Mutating a nanobody against an archaeal VapC toxin

The target is an archaeal VapC family toxin from a type II toxin-antitoxin system. The site in question consists of helical surface and a short adjoining loop.

Target sequence: MPYVYDTYAVLEYLSGNRRYARYFEEDYGFLTVLNLMEVYYAVLTRFGEEAAEEAYSAAATFLLEFGEEDVKEAMKLRFKLRRRGLNISYADALGYHLSLKLKVKFLTGDIVFKGLENVKFVR

Starting nanobody: EVQLVESGGGLVQPGGSLTLSCAASGFTFSDYIIAWYRQAPGKKRELVAYIYGDSKTFYMKSVKGRFTISRDNAKNSVYLQMNSLRAEDTAVYYCAATRLATGEEYWGQGTLVTVSS

Modelled complex:
């Protein structure tokens, strides 16, 4: 079953956490350049540029392109959720929107999503 | 309480070998990247190598081919085998545990390696 990955899941996988391994190695999935941006920064700040380049290249194999309408729809989705008291990042809003559009589950460890449709919650 | 304890440092001649050990307690070892860093006198601490998952490794270019990192999950320990040592490898070596997703980070006290004639 395919997934759209949040950044937390990607970082847990890159750290070797076995709870997340199957979703990347046995299943497959997608992420966006916003997730790549967050992954690069997380690795850069702890392990430096060379390690960050390797992590980026590994994660980029899951890259899904999106268009201008996806950006607008994701922000409208974020606005709607915020009015319900659910605060999510821009990257998560885009990923969740794409998961709904593609009819695949959004893989996340963020409790904000636990009660939302189309979510695979892993913690 | 989380603890990381390094051992195995000492004085060696250029071309020699040493094995450093890092024993960990107080956390689930498999959820963390275990890394070796080193800090030479007057220089910034730098990454040397790390290991994560079962056996996935990364080495800085300056040590690749000379150093090998490994782990023993039964002993909650990580090892750094250092071969073909050079004067520029002289430093205090630190073991650290990092969990990228949370930013959690734990450090050992360090062990001194001196490479000198």
């Amino acid at each position: 079953m395919p997934y759209v990955y949040d950044t937390y899941a990607v970082l847990e996988y890159l750290s070797g956490n076995r709870r997340y391994a199957r979703y990347f190695e046995e299943d497959y999935g997608f992420l966006t350049v916003l997730n790549l941006m967050e992954v690069y920064y997380a690795v850069l700040t702890r392990f430096g540029e060379e390690a960050a380049e390797e992590a980026y290249s590994a994660a980029a194999t899951f890259l899904l392109e999106f268009g201008e309408e996806d950006v607008k729809e994701a922000m409208k989705l974020r606005f709607k959720l915020r009015r319900r008291g659910l605060n999510i990042s821009y990257a998560d809003a885009l990923g969740y929107h794409l998961s709904l559009k593609l009819k695949v589950k959004f893989l996340t460890g963020d409790i904000v999503f636990k009660g939302l449709e189309n979510v695979k919650f892993v913690r | 309480e989380v603890q990381l304890v390094e051992s195995g440092g000492g004085l060696v001649q250029p071309g020699g070998s040493l094995t450093l050990s890092c024993a960990a307690s107080g956390f689930t070892f498999s959820d963390y990247i275990i890394a070796w860093y080193r800090q030479a006198p007057g220089k910034k601490r730098e990454l040397v190598a790390y290991i994560y998952g079962d056996s996935k490794t990364f080495y800085m270019k300056s040590v690749k081919g000379r150093f090998t990192i490994s782990r023993d999950n039964a002993k909650n320990s990580v090892y750094l085998q250092m071969n073909s040592l050079r004067a520029e490898d002289t430093a205090v070596y630190y073991c650290a545990a990092t969990r990228l997703a949370t930013g959690e980070e734990y450090w050992g006290q360090g062990t001194l390696v001196t490479v000198s004639s």

Every structure and binding outcome here is computed, not measured. Numbering runs sequentially along each chain rather than by an antibody scheme. Each round mutates the working design, meaning the best so far. The starting nanobody cannot be placed reliably on the toxin, so its residues have no contacts to describe.

Round 1 is L100I in CDR3. Taken alone, this variant is predicted to bind less tightly than the working design. Moving the branch nearer the backbone leaves the placement uncertain, so contacts cannot explain the loss.

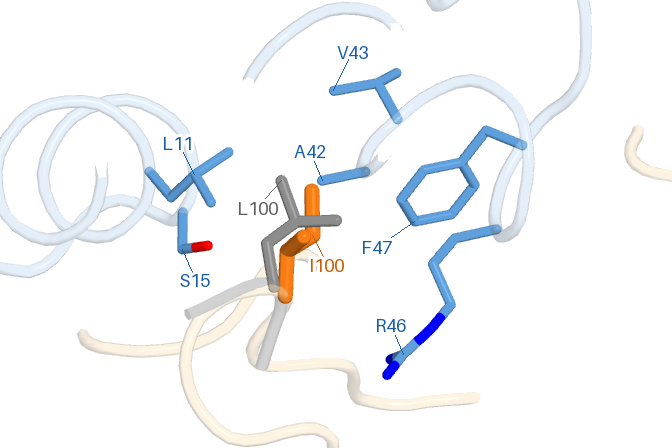
L100I near target Leu11, Arg46 and Phe47, with the old side chain gray, the new one orange and target residues blue. The close-ups each come from a single predicted structure, whose polar contacts are dashed; the text counts only contacts that most of the models share.

Round 2, T98R, puts a long cation in CDR3. Its predicted binding underperforms the working design, again without a dependable model to show why.

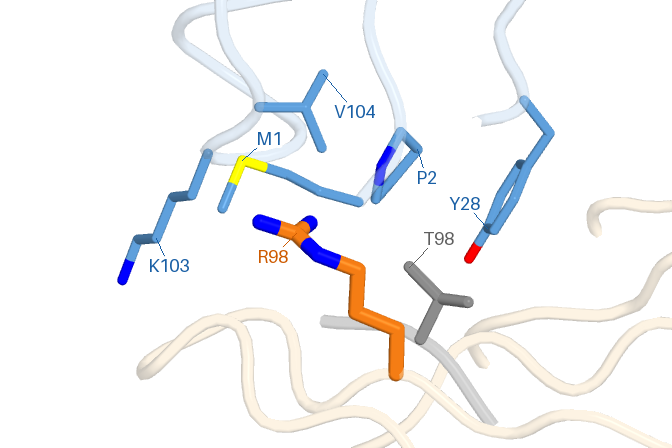
T98R near target Tyr28, Lys103 and Val104, with the old binder overlaid on the new pose.

Round 3 makes CDR1 greasier. Introduce S30L and what you get is a decline in predicted binding, with the docking still unresolved.

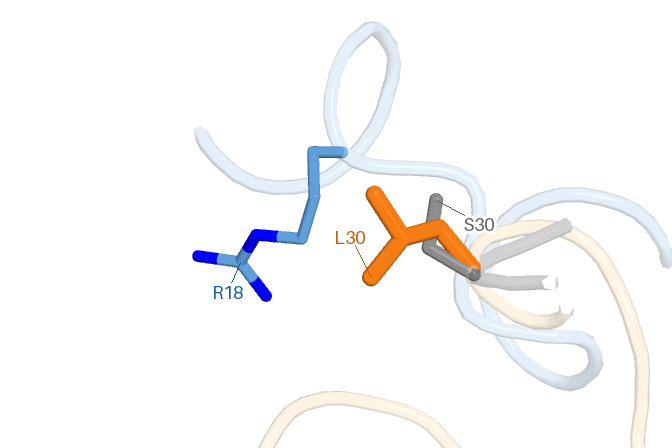
S30L beside target Arg18.

Round 4, L100S, makes the CDR3 leucine small and polar. It seems that this variant's predicted binding is weaker than that of the working design. It has no trustworthy contacts either.

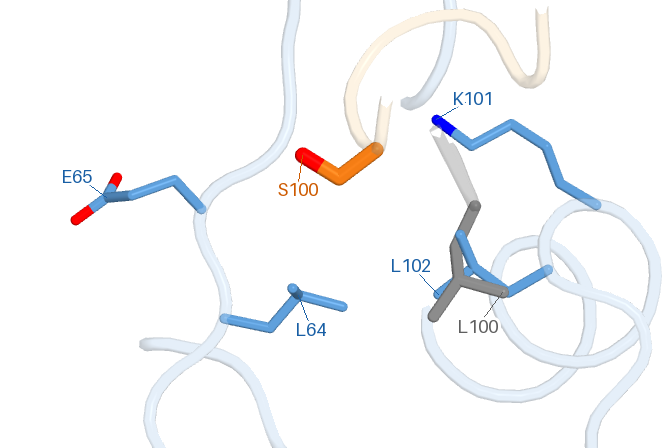
L100S near target Leu64, Glu65, Lys101 and Leu102, with the old binder overlaid on the new pose.

Round 5 adds an aromatic ring to CDR3. Should A101Y be adopted, the target is expected to be held more weakly. The placement stays uncertain, and the starting sequence remains the working design.

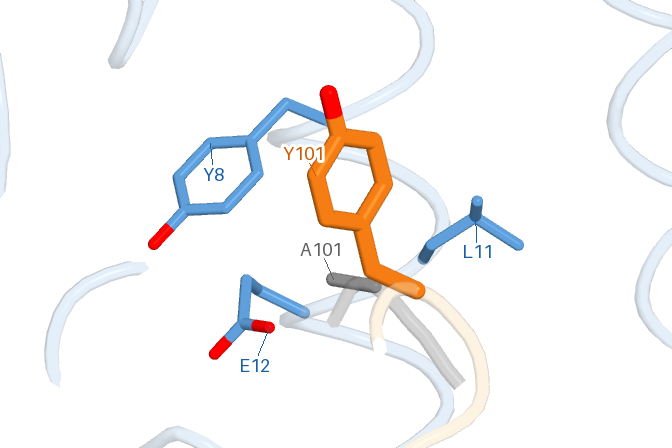
A101Y near target Tyr8, Leu11 and Glu12.

Round 6, G53L, gives a flexible CDR2 position a hydrophobic side chain. For predicted binding, it is greatly beneficial, and it joins the working design. The nanobody now has a definite seat: its Leu53 lies against target Ser15, Gly16 and Asn17 and makes a backbone-to-backbone hydrogen bond with Ser15. Leucine probably helps by covering this helix end and loop, and perhaps by restraining CDR2.

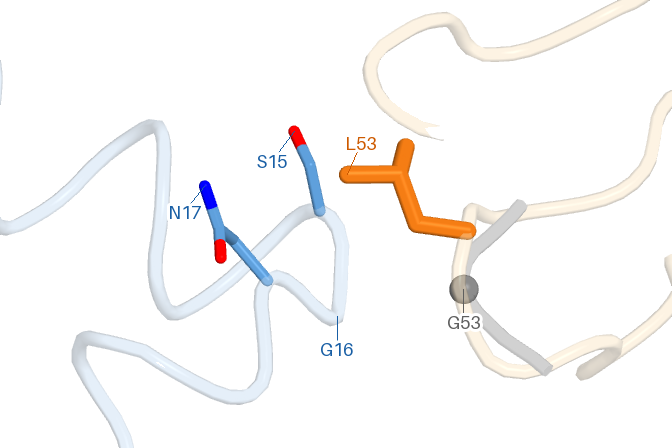
G53L with target Ser15, Gly16 and Asn17, the old binder overlaid on the new pose.

Round 7 is A101R+G103Q+E104Q in CDR3. Binder Ala101 rests on target Tyr8 and Glu12, Gly103 hydrogen bonds through its backbone to target Arg46, and Glu104 has no consistent partner. Taken as a set, these are predicted to make binding far weaker. The new Arg101 keeps the packing and hydrogen bonds to target Tyr20, but approaches target Arg123. Binder Gln103 retains the backbone bond to target Arg46, which Gln104 only grazes. Charge repulsion is a plausible cause, though no mutation is isolated.

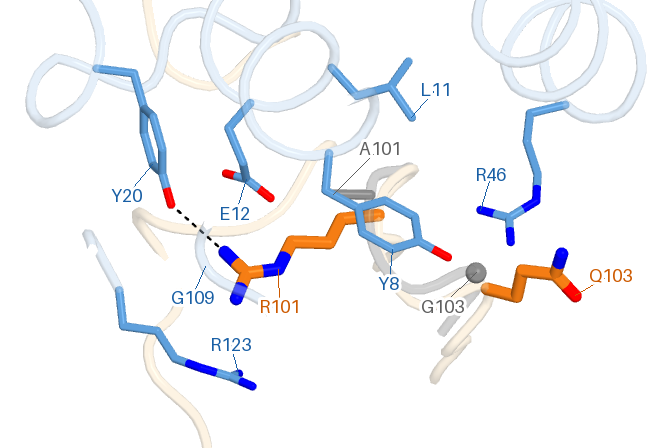
A101R+G103Q with target Tyr8, Glu12, Tyr20, Arg46 and Arg123.

Round 8, A101G, removes the methyl facing target Tyr8 and Glu12. Its computed binding underperforms the working design. Glycine only skims that surface, and a new salt bridge from binder Glu105 to target Arg46 does not compensate. Lost packing or a looser loop could be responsible.

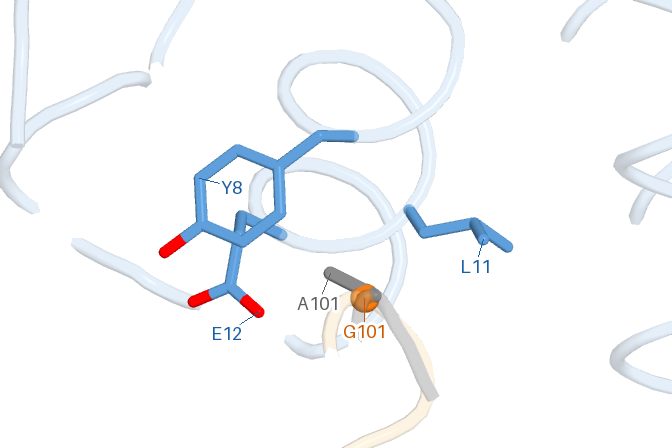
A101G with target Tyr8, Leu11 and Glu12.

Round 9 is D31S+I34M+L53G. In CDR1, Asp31 brushes target Asn17 and Ile34 makes no lasting contact, while CDR2's Leu53 covers the target loop. Introduce all three and you get a decline in predicted binding. The CDR1 contacts are unchanged, and Gly53 keeps the backbone bond but loses the packing. That suggests the leucine side chain contributes, although this variant docks without it.

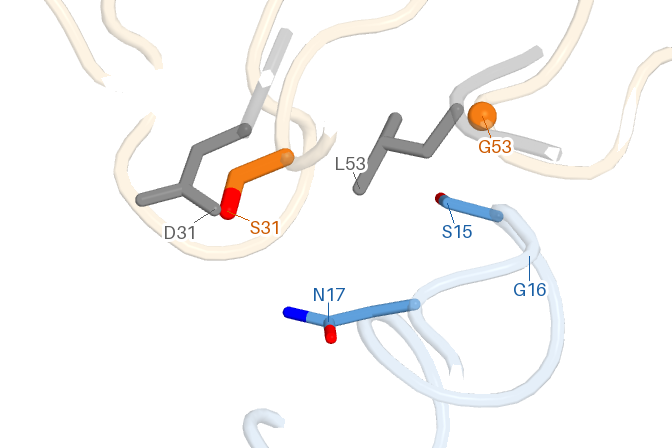
L53G+D31S with target Ser15, Gly16 and Asn17.

Round 10, A101S, adds a hydroxyl where alanine meets target Tyr8 and Glu12. The modelled variant seems to bind about as strongly as the working design, so alanine stays. Serine preserves the packing and hydrogen bonds to target Glu12, a gain perhaps offset by the cost of shedding water.

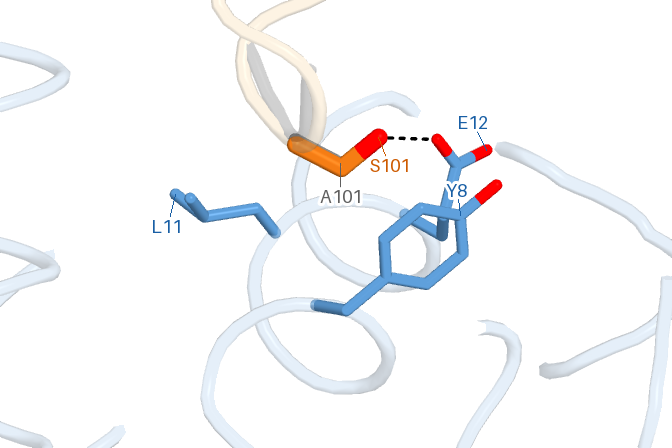
A101S with target Tyr8, Leu11 and Glu12.

Round 11 is Y52M+L53D+R99L. Binder Tyr52 lies on target Leu14 and Ser15, beside the loop-covering Leu53. CDR3's Arg99 hydrogen bonds to target Tyr8 and forms a salt bridge with Glu12, though it sits near target Arg19. Should these be adopted, the target is predicted to be held far more weakly. No reliable placement survives, possibly because both binder loops lose anchors together.

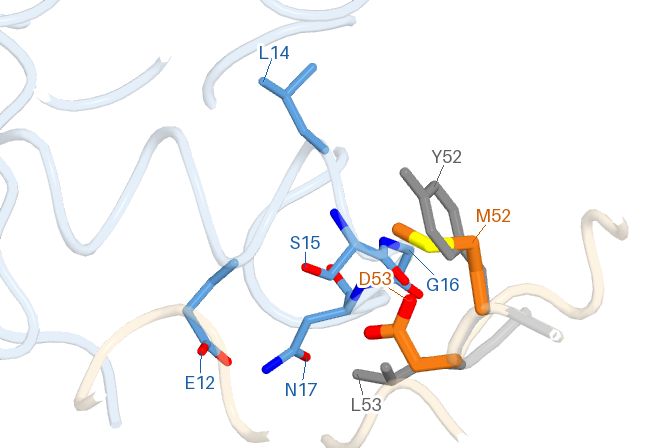
L53D+Y52M near target Leu14, Ser15, Gly16 and Asn17, with the variant overlaid on the earlier pose.

Round 12 is R99N+L100Y+A101I. Binder Arg99 and Ala101 engage target Tyr8 and Glu12, and between them Leu100 nestles against target Leu11, Arg46 and Phe47. For predicted binding, the combination is very harmful. The docking becomes ambiguous, which may reflect losing a salt bridge while adding bulk next door.

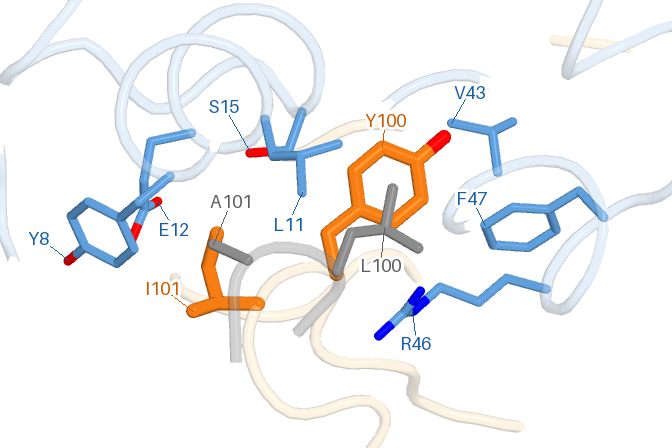
L100Y+A101I near target Tyr8, Leu11, Glu12, Arg46 and Phe47.

Round 13 is T98V, at a CDR3 threonine that grazes target Arg46. Taken alone, this variant is expected to bind about as tightly as the working design, and it is not kept. Valine sits against target Arg46 and Phe47, and binder Glu105 pairs with that arginine. A methyl in place of a hydroxyl should suit the aromatic neighbor, yet the added contacts bring no clear gain.

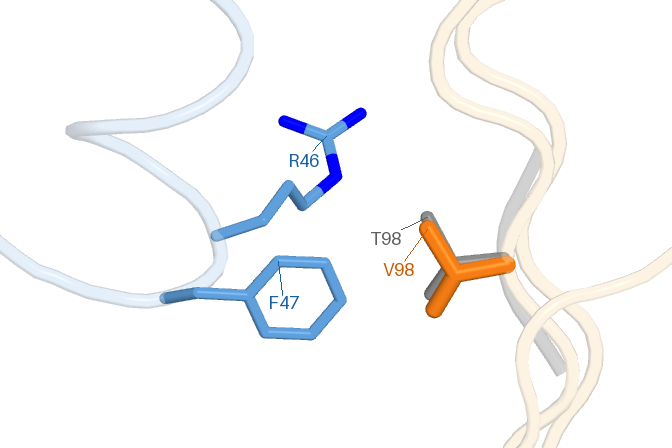
T98V with target Arg46 and Phe47.

Round 14 is L53Q+A101Y+G103E, changing the leucine on the target loop, the alanine on target Tyr8 and Glu12, and the glycine bonded to target Arg46. Predicted binding underperforms the working design by a wide margin. Binder Gln53 adds a hydrogen bond to target Ser15 but leaves Gly16 and Asn17. Binder Tyr101 shifts to target Thr7, Tyr8 and Leu11, and the backbone bond to target Arg46 passes from binder position 103 to Thr102. Reduced loop coverage and a displaced CDR3 could both contribute.

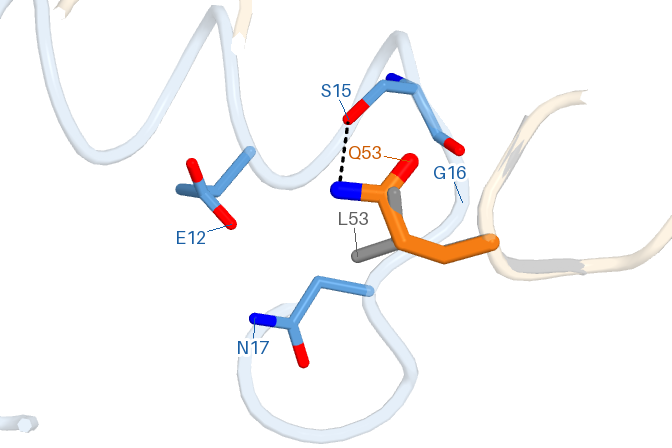
L53Q with target Glu12, Ser15, Gly16 and Asn17.

Round 15 is D31L+Y52R+T98V. Binder Asp31 and Thr98 lightly touch target Asn17 and Arg46 respectively, and Tyr52 rests on target Leu14 and Ser15. Introduce these and you get an improvement in predicted binding, so all three enter the working design.

Binder Arg52 hydrogen bonds to the backbone of target Leu14 and lies against Ser15, while Leu31 remains peripheral. Val98 and Glu105 repeat their round 13 contacts, and binder Arg99 is no longer close to target Arg19. Since T98V was neutral alone, Arg52 is an attractive explanation: arginine suits the exposed carbonyls at a helix end. It is never tested separately, however.

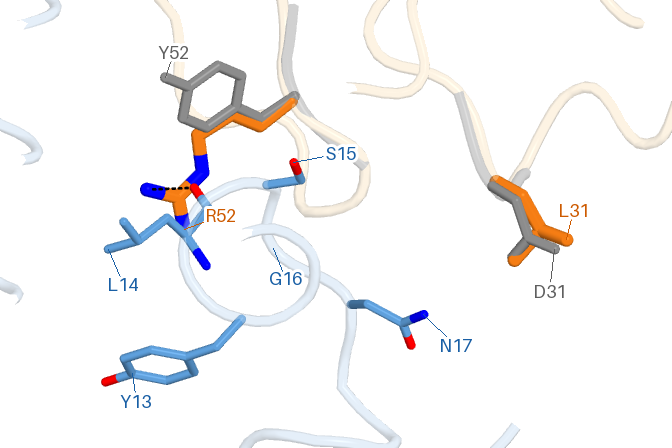
Y52R+D31L with target Leu14, Ser15 and Asn17.

Round 16 is R52Q+D54R+A101L. Binder Arg52 bonds to target Leu14, Asp54 rests on target Gly16, and Ala101 meets target Tyr8 and Glu12. The modelled variant seems to bind far less strongly than the working design. It has no dependable placement, so disruption of CDR2 cannot be distinguished from crowding in CDR3.

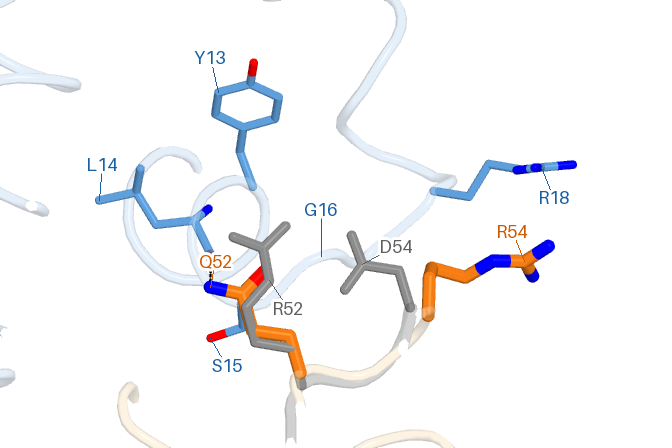
R52Q+D54R near target Leu14, Ser15, Gly16 and Arg18.

Round 17 is L31S+I33L+F58L. In CDR1, Leu31 brushes target Asn17 and Ile33 spans target Ser15 and Phe47, while CDR2's Phe58 covers target Glu50 and Ala51. Should these be adopted, the target is expected to be held more weakly. Binder Ser31 loses its slight contact, Leu33 keeps both partners, and Leu58 reaches only target Ala51. Losing the broad aromatic face may be part of the cost.

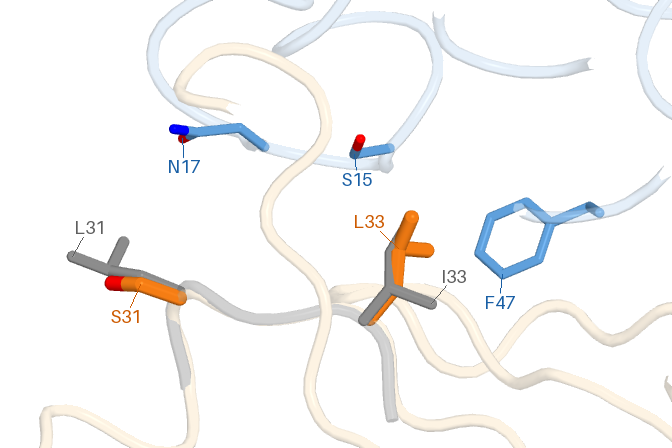
I33L+L31S with target Ser15, Asn17 and Phe47.

Round 18 is Y50N+L53Y+D54E in CDR2. Binder Tyr50 leans on target Phe47 and Ala51, with Leu53 and Asp54 on the target loop. For computed binding, this set is very harmful. Binder Asn50 hardly reaches target Phe47, and Glu54 only skims target Gly16. Binder Tyr53 lies on target Gly16 and Arg18, without the backbone bond to Ser15. These losses probably outweigh the packing that binder Arg52 gains on target Leu14.

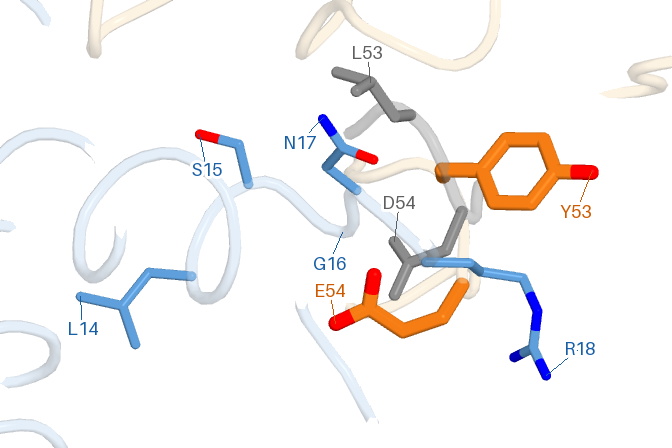
L53Y+D54E with target Ser15, Gly16, Asn17 and Arg18.

Round 19 is V98I+A101S+T102I in CDR3. Binder Val98 contacts target Arg46 and Phe47, Ala101 meets target Tyr8 and Glu12, and Thr102 grazes that tyrosine. Taken as a set, these are predicted to leave binding about as tight as before, and the working design stands. Binder Ile98 keeps valine's partners, Ser101 bonds to target Glu12, and Ile102 settles against target Tyr8. These positions apparently tolerate modest changes.

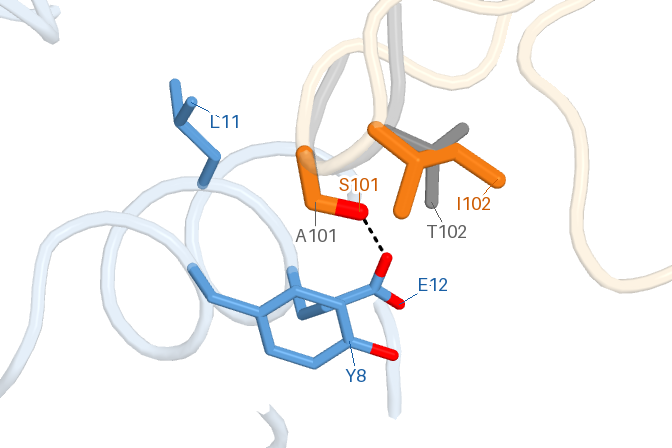
A101S+T102I with target Tyr8, Leu11 and Glu12.

The best design overall carries D31L+Y52R+G53L+T98V. It has a confidently modelled interface and is predicted to bind far better than the start.

Final nanobody: EVQLVESGGGLVQPGGSLTLSCAASGFTFSLYIIAWYRQAPGKKRELVAYIRLDSKTFYMKSVKGRFTISRDNAKNSVYLQMNSLRAEDTAVYYCAAVRLATGEEYWGQGTLVTVSS

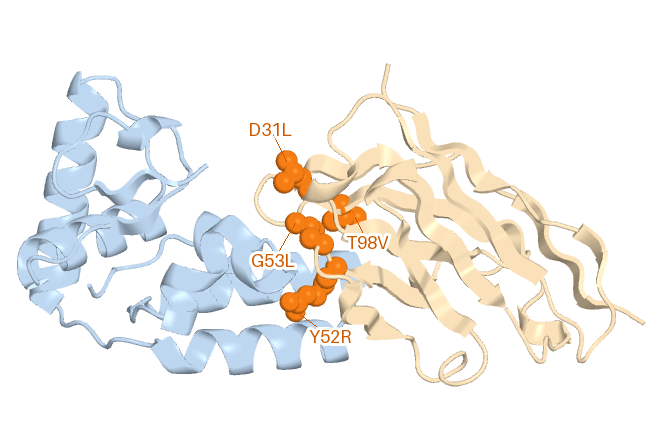
The whole final complex, with the target pale blue, the binder pale orange and side chains that differ from the start as orange spheres.

The predictions favor a binder that covers the target's Leu14 to Asn17 stretch with CDR2. Leucine at binder position 53, with its packing and backbone hydrogen bond, has the strongest support from a single mutation. Arginine at 52 supplies a hydrogen bond donor beside it, though its evidence comes from a combination.

Around target Phe47 and Ala51, the favored surface is hydrophobic or aromatic: binder Ile33, framework Leu47, Tyr50, Phe58, Val98 and Leu100, with threonine or isoleucine also tolerated at 98. Polar contacts flank that patch. Binder Arg99 engages target Tyr8 and Glu12, while binder Tyr37, Gly103 and Glu105 hold target Arg46. Binder position 101 fares best as alanine or serine.

The predictions argue against glycine at 101 and, less certainly because the evidence mostly comes from combinations, against bulk there, replacing Leu53 or Arg99, and removing the rings at binder positions 50 and 58. They also show that an extra hydrogen bond or salt bridge is not enough by itself to improve computed binding.